# Mutating a nanobody against GTP cyclohydrolase 1 feedback regulatory protein

The target is GTP cyclohydrolase 1 feedback regulatory protein from Aculeata.

Target sequence: MQRSESEKQMEKTAKSDCHIDTMTEPANTIPEKWANVAASESYYYVGVKASPYATESAVFGLSSDETMALTKRFESTVSPVVNGVMIKGPPFSVINALAELGYRVISNTGETEILWTLQREV

Starting nanobody, numbered sequentially along the chain: EVQLVESGGGLVQPGRSLTLSCAASGFIVDITPMGWYRQAPGKQRELVAAIRLEYIYYGDSVKGRFTISRDNAKNSIYLQMNSLRPEDTALYYCARFRSERTTDDAVWGQGTQVTVSS

Predicted complex (target, then binder):
């Protein structure tokens, strides 16, 4: 349903403080991002690196909340790699889960091992 | 194939409570940003509550009265609405979002009517 998009209207109650701090509180905390459009658009980037045939993927750039969610979804333990985590899933399964989190693939590079760069609006 | 089915709406007196349910199929709700919008006659659709991972948002007019929750086992989200007022009368939609900033590319349910009147 792509019609009648009235969400471009601001929520009128958030007086703009353009700086939005990272939310550290658990559930029932309200991130201002959904209420605040006065800040310039920002992007968040993550990377997925694997051979297309791999059963595990290295993922870079995740927040701690995203790391916990992906490791739980893929029944992985947090398995650090340099600057990232290893997720027990083939690359397109991981990419599809990142798409559910709002990411889109914007670039890829490589031959036998591919790095996909993904972006979401924040 | 992706479907969102809302239920739980109805006619209630002011000050009473309702719980809305949204059952999702075609995707898993555990990590997907989701929420509730409402539209009263002659008004624009407005965000009521939303959830992404650990983060929850409420519109100012419902803060403290409404609670969004997610049950991964039932692949559903809920809206507990307490202390209902006549101005809460609206068609309530469940939505799946791509982004915190827009409803572009959102998937919507059919909606469930909530009417608050004496």
């Amino acid at each position: 349903m792509q019609r009648s998009e009235s969400e471009k209207q601001m929520e009128k109650t958030a007086k703009s403080d353009c700086h939005i701090d990272t939310m550290t509180e658990p559930a029932n905390t309200i991130p201002e991002k959904w209420a605040n459009v006065a800040a310039s658009e920002s992007y968040y980037y993550v990377g997925v690196k694997a051979s297309p045939y791999a059963t595990e993927s290295a993922v870079f750039g995740l927040s701690s909340d995203e790391t916990m969610a992906l490791t739980k979804r893929f029944e992985s333990t947090v398995s650090p790699v340099v600057n990232g985590v290893m997720i027990k899933g083939p690359p397109f399964s991981v990419i599809n889960a990142l798409a559910e989190l709002g990411y889109r693939v914007i670039s890829n590079t490589g031959e036998t091992e591919i790095l996909w760069t993904l972006q979401r609006e924040v | 194939e992706v479907q969102l089915v809302e239920s739980g709406g109805g006619l209630v007196q002011p000050g009473r409570s309702l719980t809305l349910s949204c059952a999702a199929s075609g995707f898993i709700v555990d990590i997907t940003p989701m929420g509730w919008y409402r539209q009263a006659p002659g008004k624009q659709r407005e965000l009521v509550a939303a959830i992404r991972l650990e983060y929850i948002y409420y519109g100012d007019s419902v803060k403290g009265r409404f609670t969004i929750s997610r049950d991964n086992a039932k692949n559903s989200i809920y809206l507990q609405m307490n202390s209902l007022r006549p101005e809460d009368t609206a068609l309530y939609y469940c939505a799946r979002f791509r982004s915190e900033r827009t409803t572009d590319d959102a998937v919507w349910g059919q909606g469930t009517q909530v009417t608050v009147s004496s």

All structures and effects on binding are computational calls from a structure prediction model, not measurements.

## Step 1: R101W

Arg101, in the binder's CDR3, rests against Val122, the target's last residue. Replacing it with tryptophan is predicted to destabilize the complex severely. The variant has no reliable docked position, perhaps because a rigid indole cannot fit where a flexible arginine can. The starting sequence remains the working design.

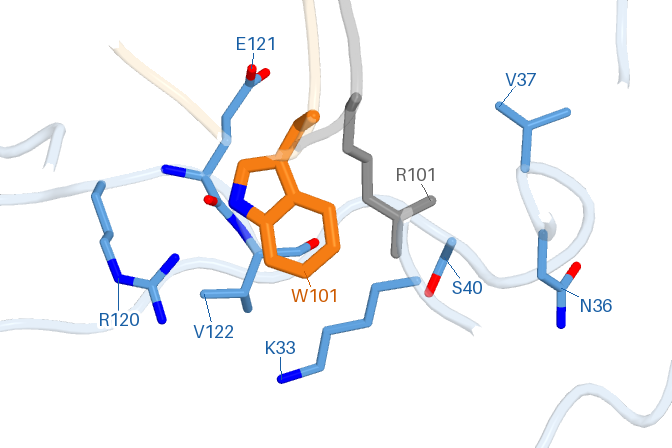
R101W near target Val37, Glu121 and Val122, with the old side chain gray, the new one orange and target residues blue. Here and below, any dashes link polar atoms that lie close in one sampled model; the discussion ignores those that don't recur across predictions.

## Step 2: Y55R/S99K

Tyr55 in CDR2 only grazes target Asp65, and Ser99 in CDR3 brushes target Trp34 and Glu121. Predicted binding is sharply reduced, and the pair is dropped. The model cannot place the variant with confidence, a result that such slight original contacts do not explain.

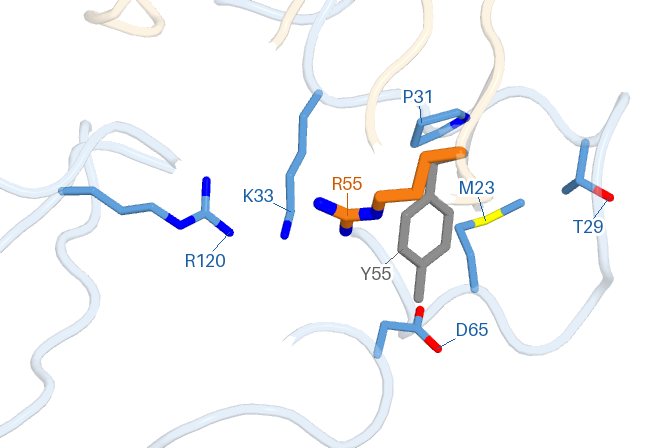
Y55R with target Pro31, Lys33 and Asp65.

## Step 3: I31L

Ile31 in CDR1 lies against a helical patch formed by target Arg73, Ala97, Glu100 and Leu101. With leucine the modelled interface improves, and this becomes the working design.

Leu31 keeps those neighbours and also reaches target Ala69, while the binder shifts and its Thr32 loses a hydrogen bond to target Glu100. Leucine branches farther from the backbone than isoleucine, which probably lets the same hydrophobic volume fill the patch better.

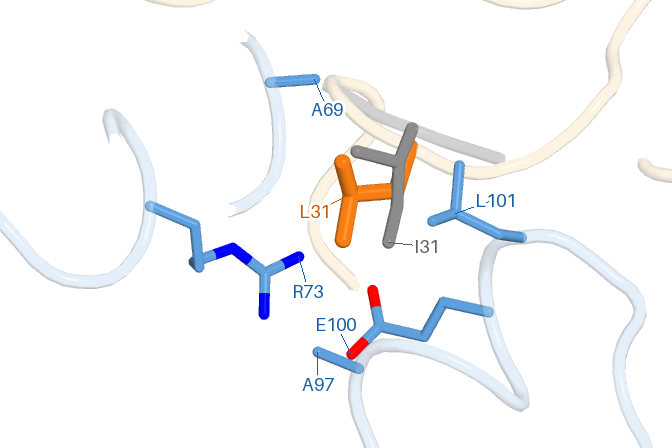
I31L among target Ala69, Arg73, Ala97, Glu100 and Leu101.

## Step 4: L31Y

The binder's Leu31, seated in that same helical patch, becomes tyrosine. The variant is a far poorer predicted binder, so leucine stays. No convincing binding mode emerges, suggesting that the patch accepts a medium aliphatic side chain but not a long ring with a polar tip.

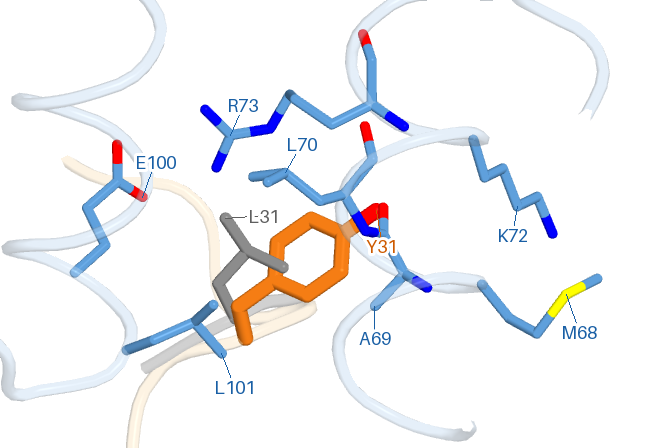
L31Y beside target Ala69, Lys72, Arg73 and Leu101.

## Step 5: R52Q

Arg52 in CDR2 forms a salt bridge with target Glu66 and a hydrogen bond to the backbone of target Leu101, while lying against target Arg120 despite their shared charge. With glutamine the modelled interface deteriorates badly, and arginine is retained. The docking becomes uncertain, probably because a shorter, neutral amide cannot reproduce the guanidinium's polar contacts.

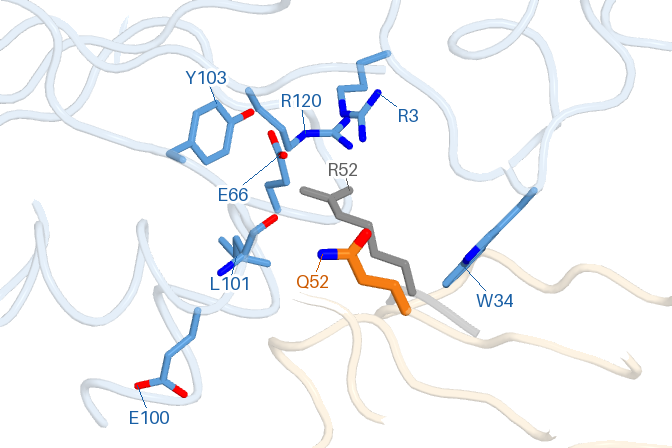
R52Q with target Trp34, Glu66, Leu101 and Arg120.

## Step 6: I28T/Y55K

In the working design, CDR1's Ile28 leans on target Arg73, and CDR2's Tyr55 touches target Ser6 and hydrogen-bonds to its backbone. The pair is predicted to stabilize the complex, and both mutations are carried forward.

The binder shifts, with Thr28 now hydrogen-bonding to target Arg73 and Lys55 forming a salt bridge with target Asp65. Each gives a charged helical residue a complementary partner, so either or both could account for the gain.

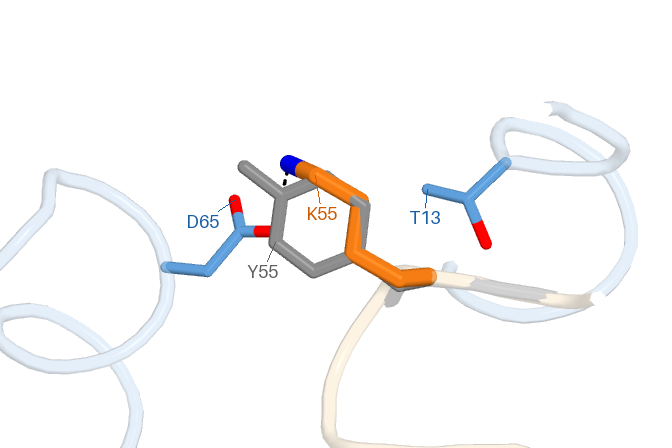
Y55K with target Thr13 and Asp65.

## Step 7: D30R/R52K

Asp30 in CDR1 pairs with target Arg73, though it also sits near the like-charged target Glu100. The binder's Arg52 pairs with target Glu66. Predicted binding is greatly reduced, and neither mutation is kept. There is no dependable pose to inspect, but the new Arg30 may repel target Arg73, and lysine may lack the reach and hydrogen-bonding geometry of Arg52.

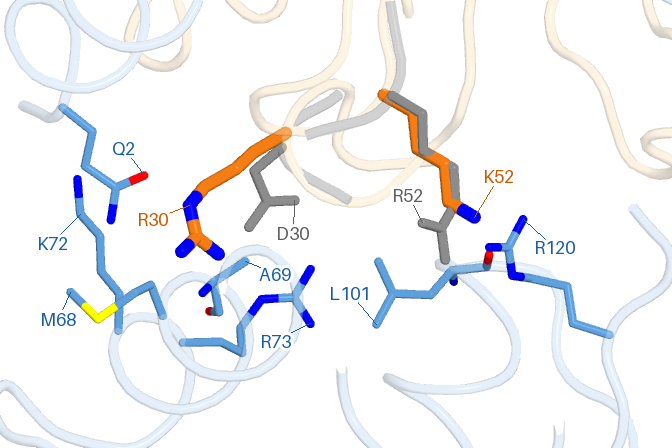
D30R/R52K near target Lys72, Arg73, Leu101 and Arg120.

## Step 8: L53F/E100Y

Leu53 in CDR2 nestles against target Asp65, Glu66 and Leu101. The binder's own Glu100, in CDR3, contacts target Trp34 and makes a salt bridge with target Arg120. The modelled interface deteriorates severely, leaving the working design as it was. The variant finds no well-defined position. Losing the salt bridge is a plausible cause, as is crowding by either ring.

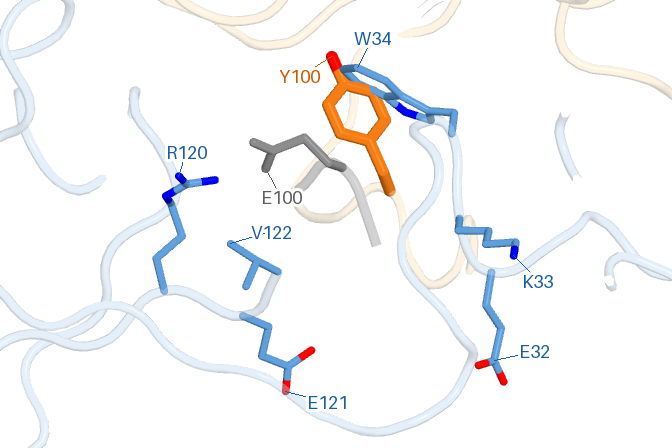
E100Y beside target Trp34, Arg120 and Val122.

## Step 9: S99L/E100Q

Both mutations fall in CDR3, where Ser99 skims target Trp34 and Glu121, and Glu100 pairs with target Arg120. This is a much poorer predicted binder and is set aside. Its placement is unresolved. Glutamine preserves glutamate's size, which points toward the lost charge, although the bulkier Leu99 could also be responsible.

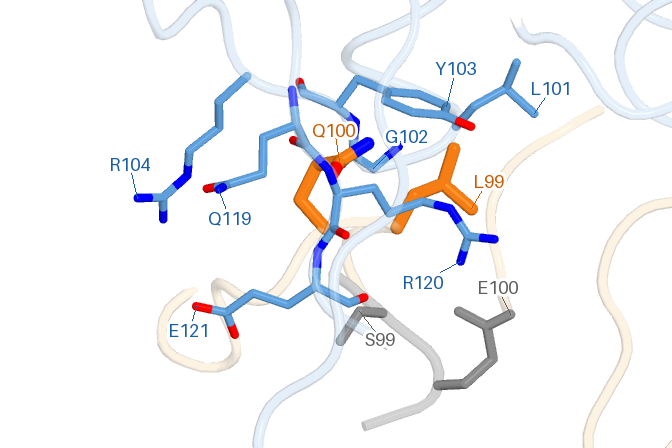
S99L/E100Q with target Arg104, Arg120 and Glu121.

## Step 10: R98Q/S99K

CDR3's Arg98 sits near the like charge of target Arg104, while its neighbour Ser99 makes only glancing contact. The pair is predicted to destabilize the complex strongly and is discarded. No trustworthy pose results, despite the removal of a possible repulsion. Every variant so far that enlarges Ser99 fares badly, hinting that the loop needs a small residue there, but each carries another mutation.

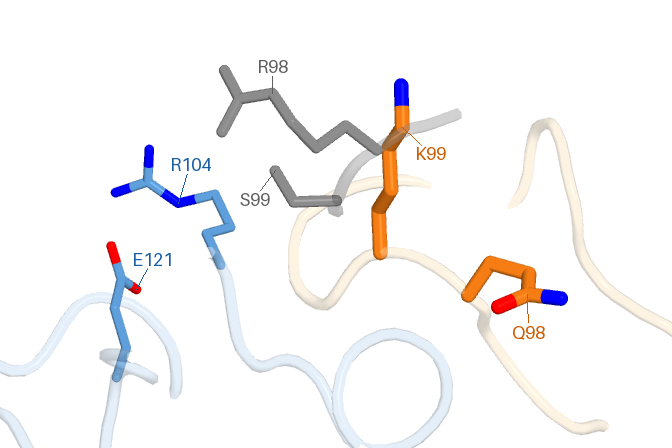
R98Q/S99K with target Arg104 and Glu121.

## Step 11: L53Y

The binder's Leu53, in contact with target Asp65, Glu66 and Leu101, is now mutated alone. Predicted binding is reduced, so leucine remains.

The nanobody docks differently, with Tyr53 touching and hydrogen-bonding to target Glu66 and Arg120. These bonds apparently do not compensate for giving up the leucine's fit against target Leu101 and the original orientation.

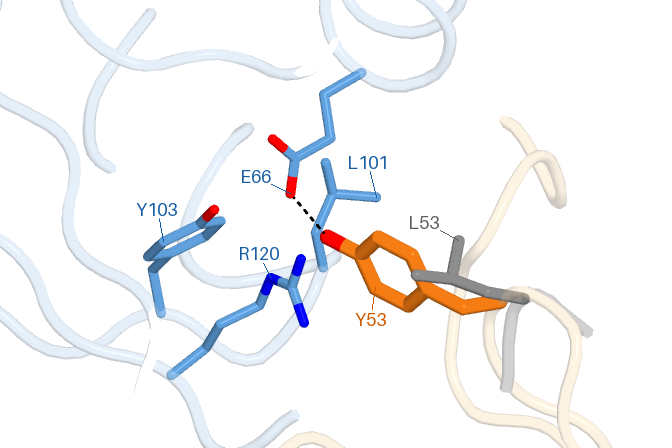
L53Y among target Glu66, Leu101, Tyr103 and Arg120.

## Step 12: T32S/R101S

Thr32 in CDR1 scarcely reaches target Glu100. Arg101 in CDR3 lies along target Glu121 and Val122 and hydrogen-bonds to the target backbone at Ala39, Ser40 and Val122. The variant is a better predicted binder and becomes the working design.

Ser32 remains peripheral, and Ser101 retains only the packing against target Val122. The pose shifts, however, and the binder's Glu100 now meets that valine too. A small residue at 101 may let CDR3 settle against the target's terminal strand, though a contribution from T32S cannot be excluded.

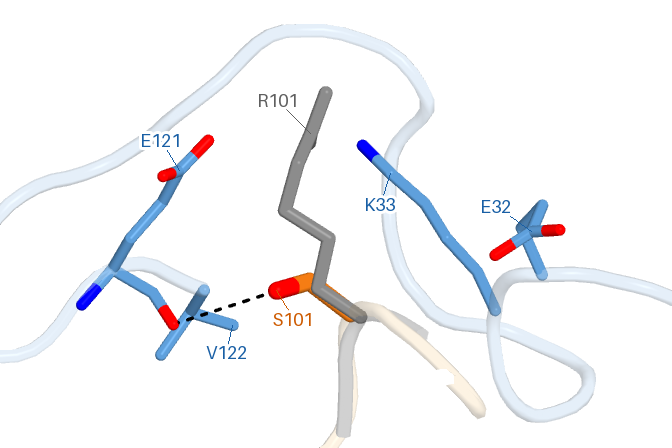
R101S near target Glu32, Lys33, Glu121 and Val122.

## Step 13: E100Y

The binder's Glu100 now contacts target Trp34, Val37 and Val122, shares a main-chain hydrogen bond with that tryptophan, and pairs with target Arg120. With tyrosine the modelled interface deteriorates sharply, and glutamate stays.

Tyr100 keeps only the packing against target Trp34. As the binder shifts, its Leu53 gains target Ala69, but its Pro33 and Leu47 leave target Trp34 and its Ser101 leaves target Val122. The glutamate thus seems to hold the surrounding interface in register.

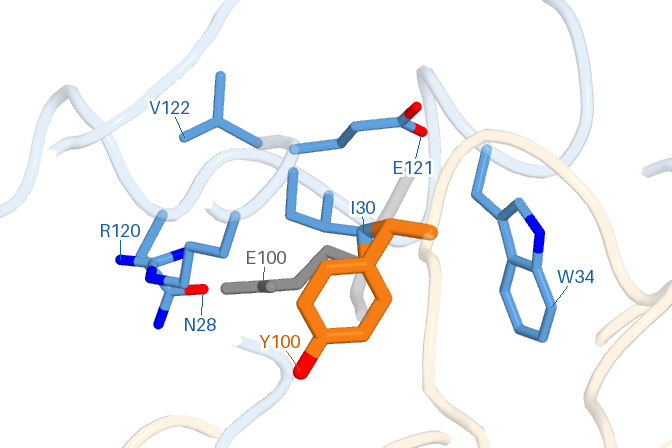
E100Y with target Ile30, Trp34, Arg120 and Val122.

## Step 14: T28D/R52F

The binder's Thr28 hydrogen-bonds to target Arg73, and its Arg52 engages target Trp34, Glu66, Leu101 and Arg120. Predicted binding is heavily reduced, and the pair is not kept. The model settles on no clear arrangement. Aspartate could in principle suit target Arg73, so suspicion falls on phenylalanine, which cannot make arginine's polar contacts.

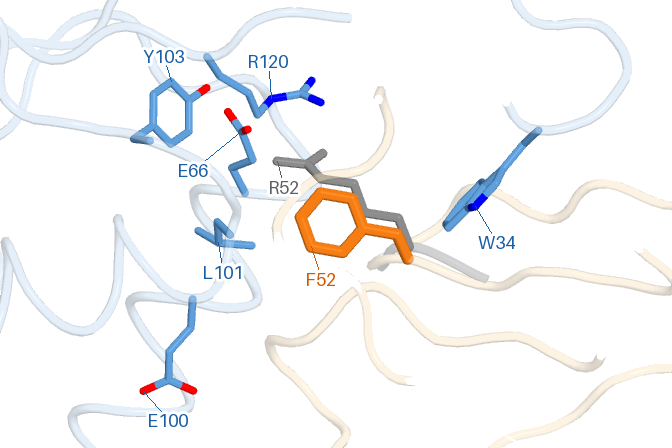
R52F among target Trp34, Glu66, Leu101 and Arg120.

## Step 15: D30K/R52K

Lysines replace the binder's Asp30 and Arg52, the salt-bridge partners of target Arg73 and Glu66 respectively. The result is a far poorer predicted binder, and the working design stands. As in step 7, the docking is unreliable, and the charge reversal at 30 cannot be separated from the loss of the guanidinium at 52.

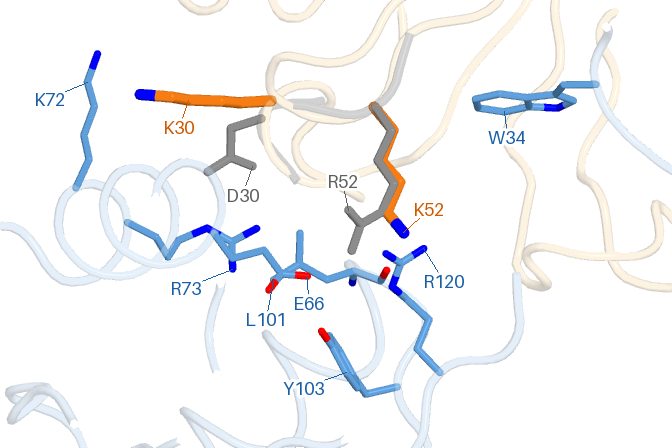
D30K/R52K near target Glu66, Arg73 and Leu101.

## Step 16: D30A/P33D

Within CDR1, Asp30 pairs with target Arg73, and Pro33 rests on Trp34 in a target loop. These mutations are predicted to destabilize the complex greatly and are dropped. No credible bound structure is obtained. Alanine removes a charge partner, while aspartate replaces a rigid, nonpolar neighbour of the indole with a carboxylate, so both may be costly.

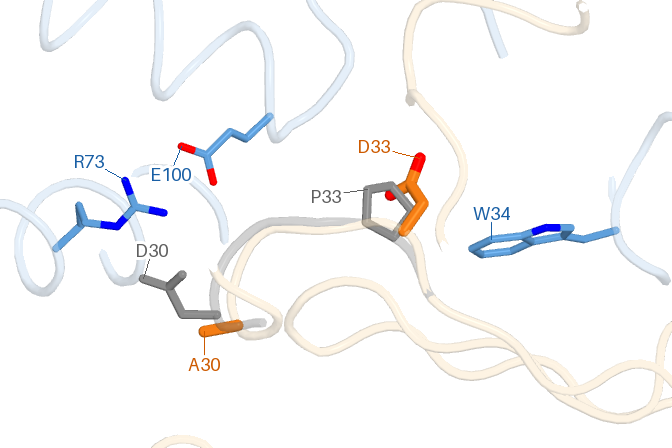
D30A/P33D with target Trp34, Arg73 and Glu100.

## Step 17: I51D/R98L

Ile51 in CDR2 makes marginal contact with target Trp34, as does Arg98 in CDR3 with target Gly102. The modelled interface deteriorates, and both original residues stay.

The binder adopts a different pose, in which Asp51 has no consistent partner and Leu98 just grazes target Glu121. These contacts explain little. A charge at the normally inward-facing position 51 might disturb CDR2.

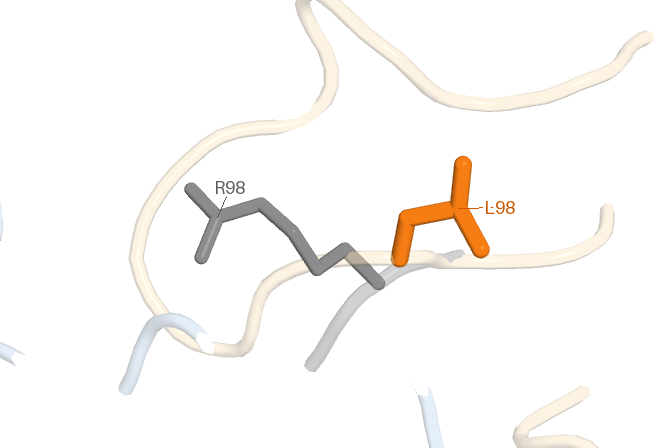
R98L, with no target residue close enough to be drawn.

## Step 18: R52W/L53H

Arg52 and Leu53 of CDR2 both engage target Glu66 and Leu101, the first through polar bonds and the second through packing. Predicted binding is drastically reduced, and the variant is set aside. Its position on the target is uncertain. Adjacent rings probably fit poorly here, and tryptophan cannot replace the salt bridge.

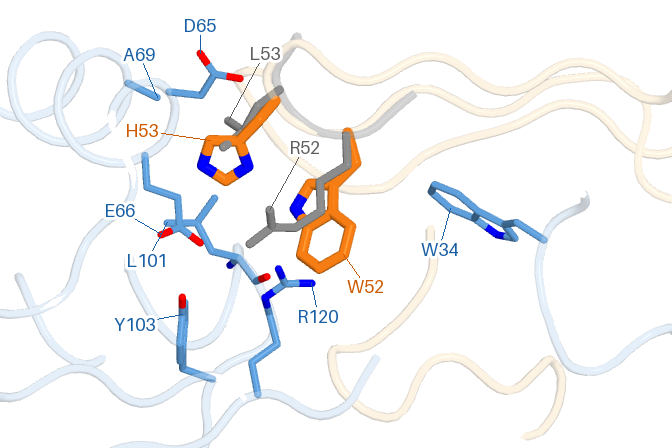
R52W/L53H beside target Trp34, Asp65, Glu66 and Leu101.

## Step 19: R52Q/S101N

The binder's Arg52 links target Glu66 with the backbone of target Leu101, while its Ser101 touches target Val122. The pair is predicted to destabilize the complex severely and is not adopted.

Gln52 merely brushes target Trp34, Glu100 and Leu101, and Asn101 skims target Trp34 and Glu121. The shifted binder also loses the Lys55 salt bridge to target Asp65, along with the packing of its Tyr57 on target Val37 and its Glu100 on target Val122. Given step 5, R52Q is probably enough to explain the result.

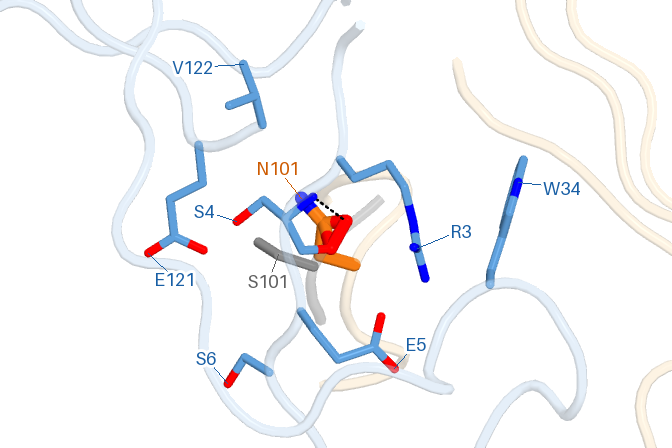
S101N near target Trp34, Glu121 and Val122.

## What this target wants from a binder

The best design is that of step 12. It carries I28T/I31L/T32S/Y55K/R101S, has a confidently modelled interface, and is a far better predicted binder than the start.

Final sequence: EVQLVESGGGLVQPGRSLTLSCAASGFTVDLSPMGWYRQAPGKQRELVAAIRLEKIYYGDSVKGRFTISRDNAKNSIYLQMNSLRPEDTALYYCARFRSESTTDDAVWGQGTQVTVSS

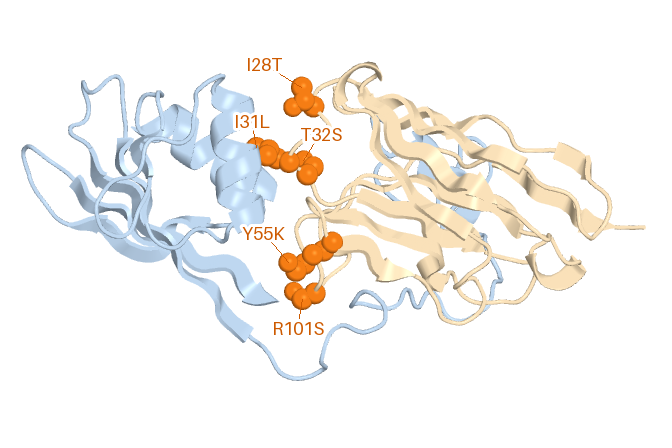
The whole final complex, with the target pale blue, the binder pale orange and side chains that differ from the start as orange spheres.

The predictions favor charged anchors at binder positions 52 and 100: an arginine that reaches target Glu66 and the backbone of target Leu101, and a glutamate that pairs with target Arg120. They also favor leucines at 31 and 53 against the target's helical surface. Single mutations support each of these choices.

Target Trp34 is surrounded by the binder's Pro33, Leu47, Ala50, Tyr57 and Phe97, suggesting a need for nonpolar cover, though none is tested alone. Paired mutations point to Thr28 and Asp30 facing target Arg73, Lys55 facing target Asp65, and small residues at binder positions 99 and 101.

The predictions disfavor aromatic replacements at binder positions 31, 53, 100 and 101, and every tested substitute for either anchor. With less certainty, they also argue against a positive charge at 30 and an acid at 33 or 51.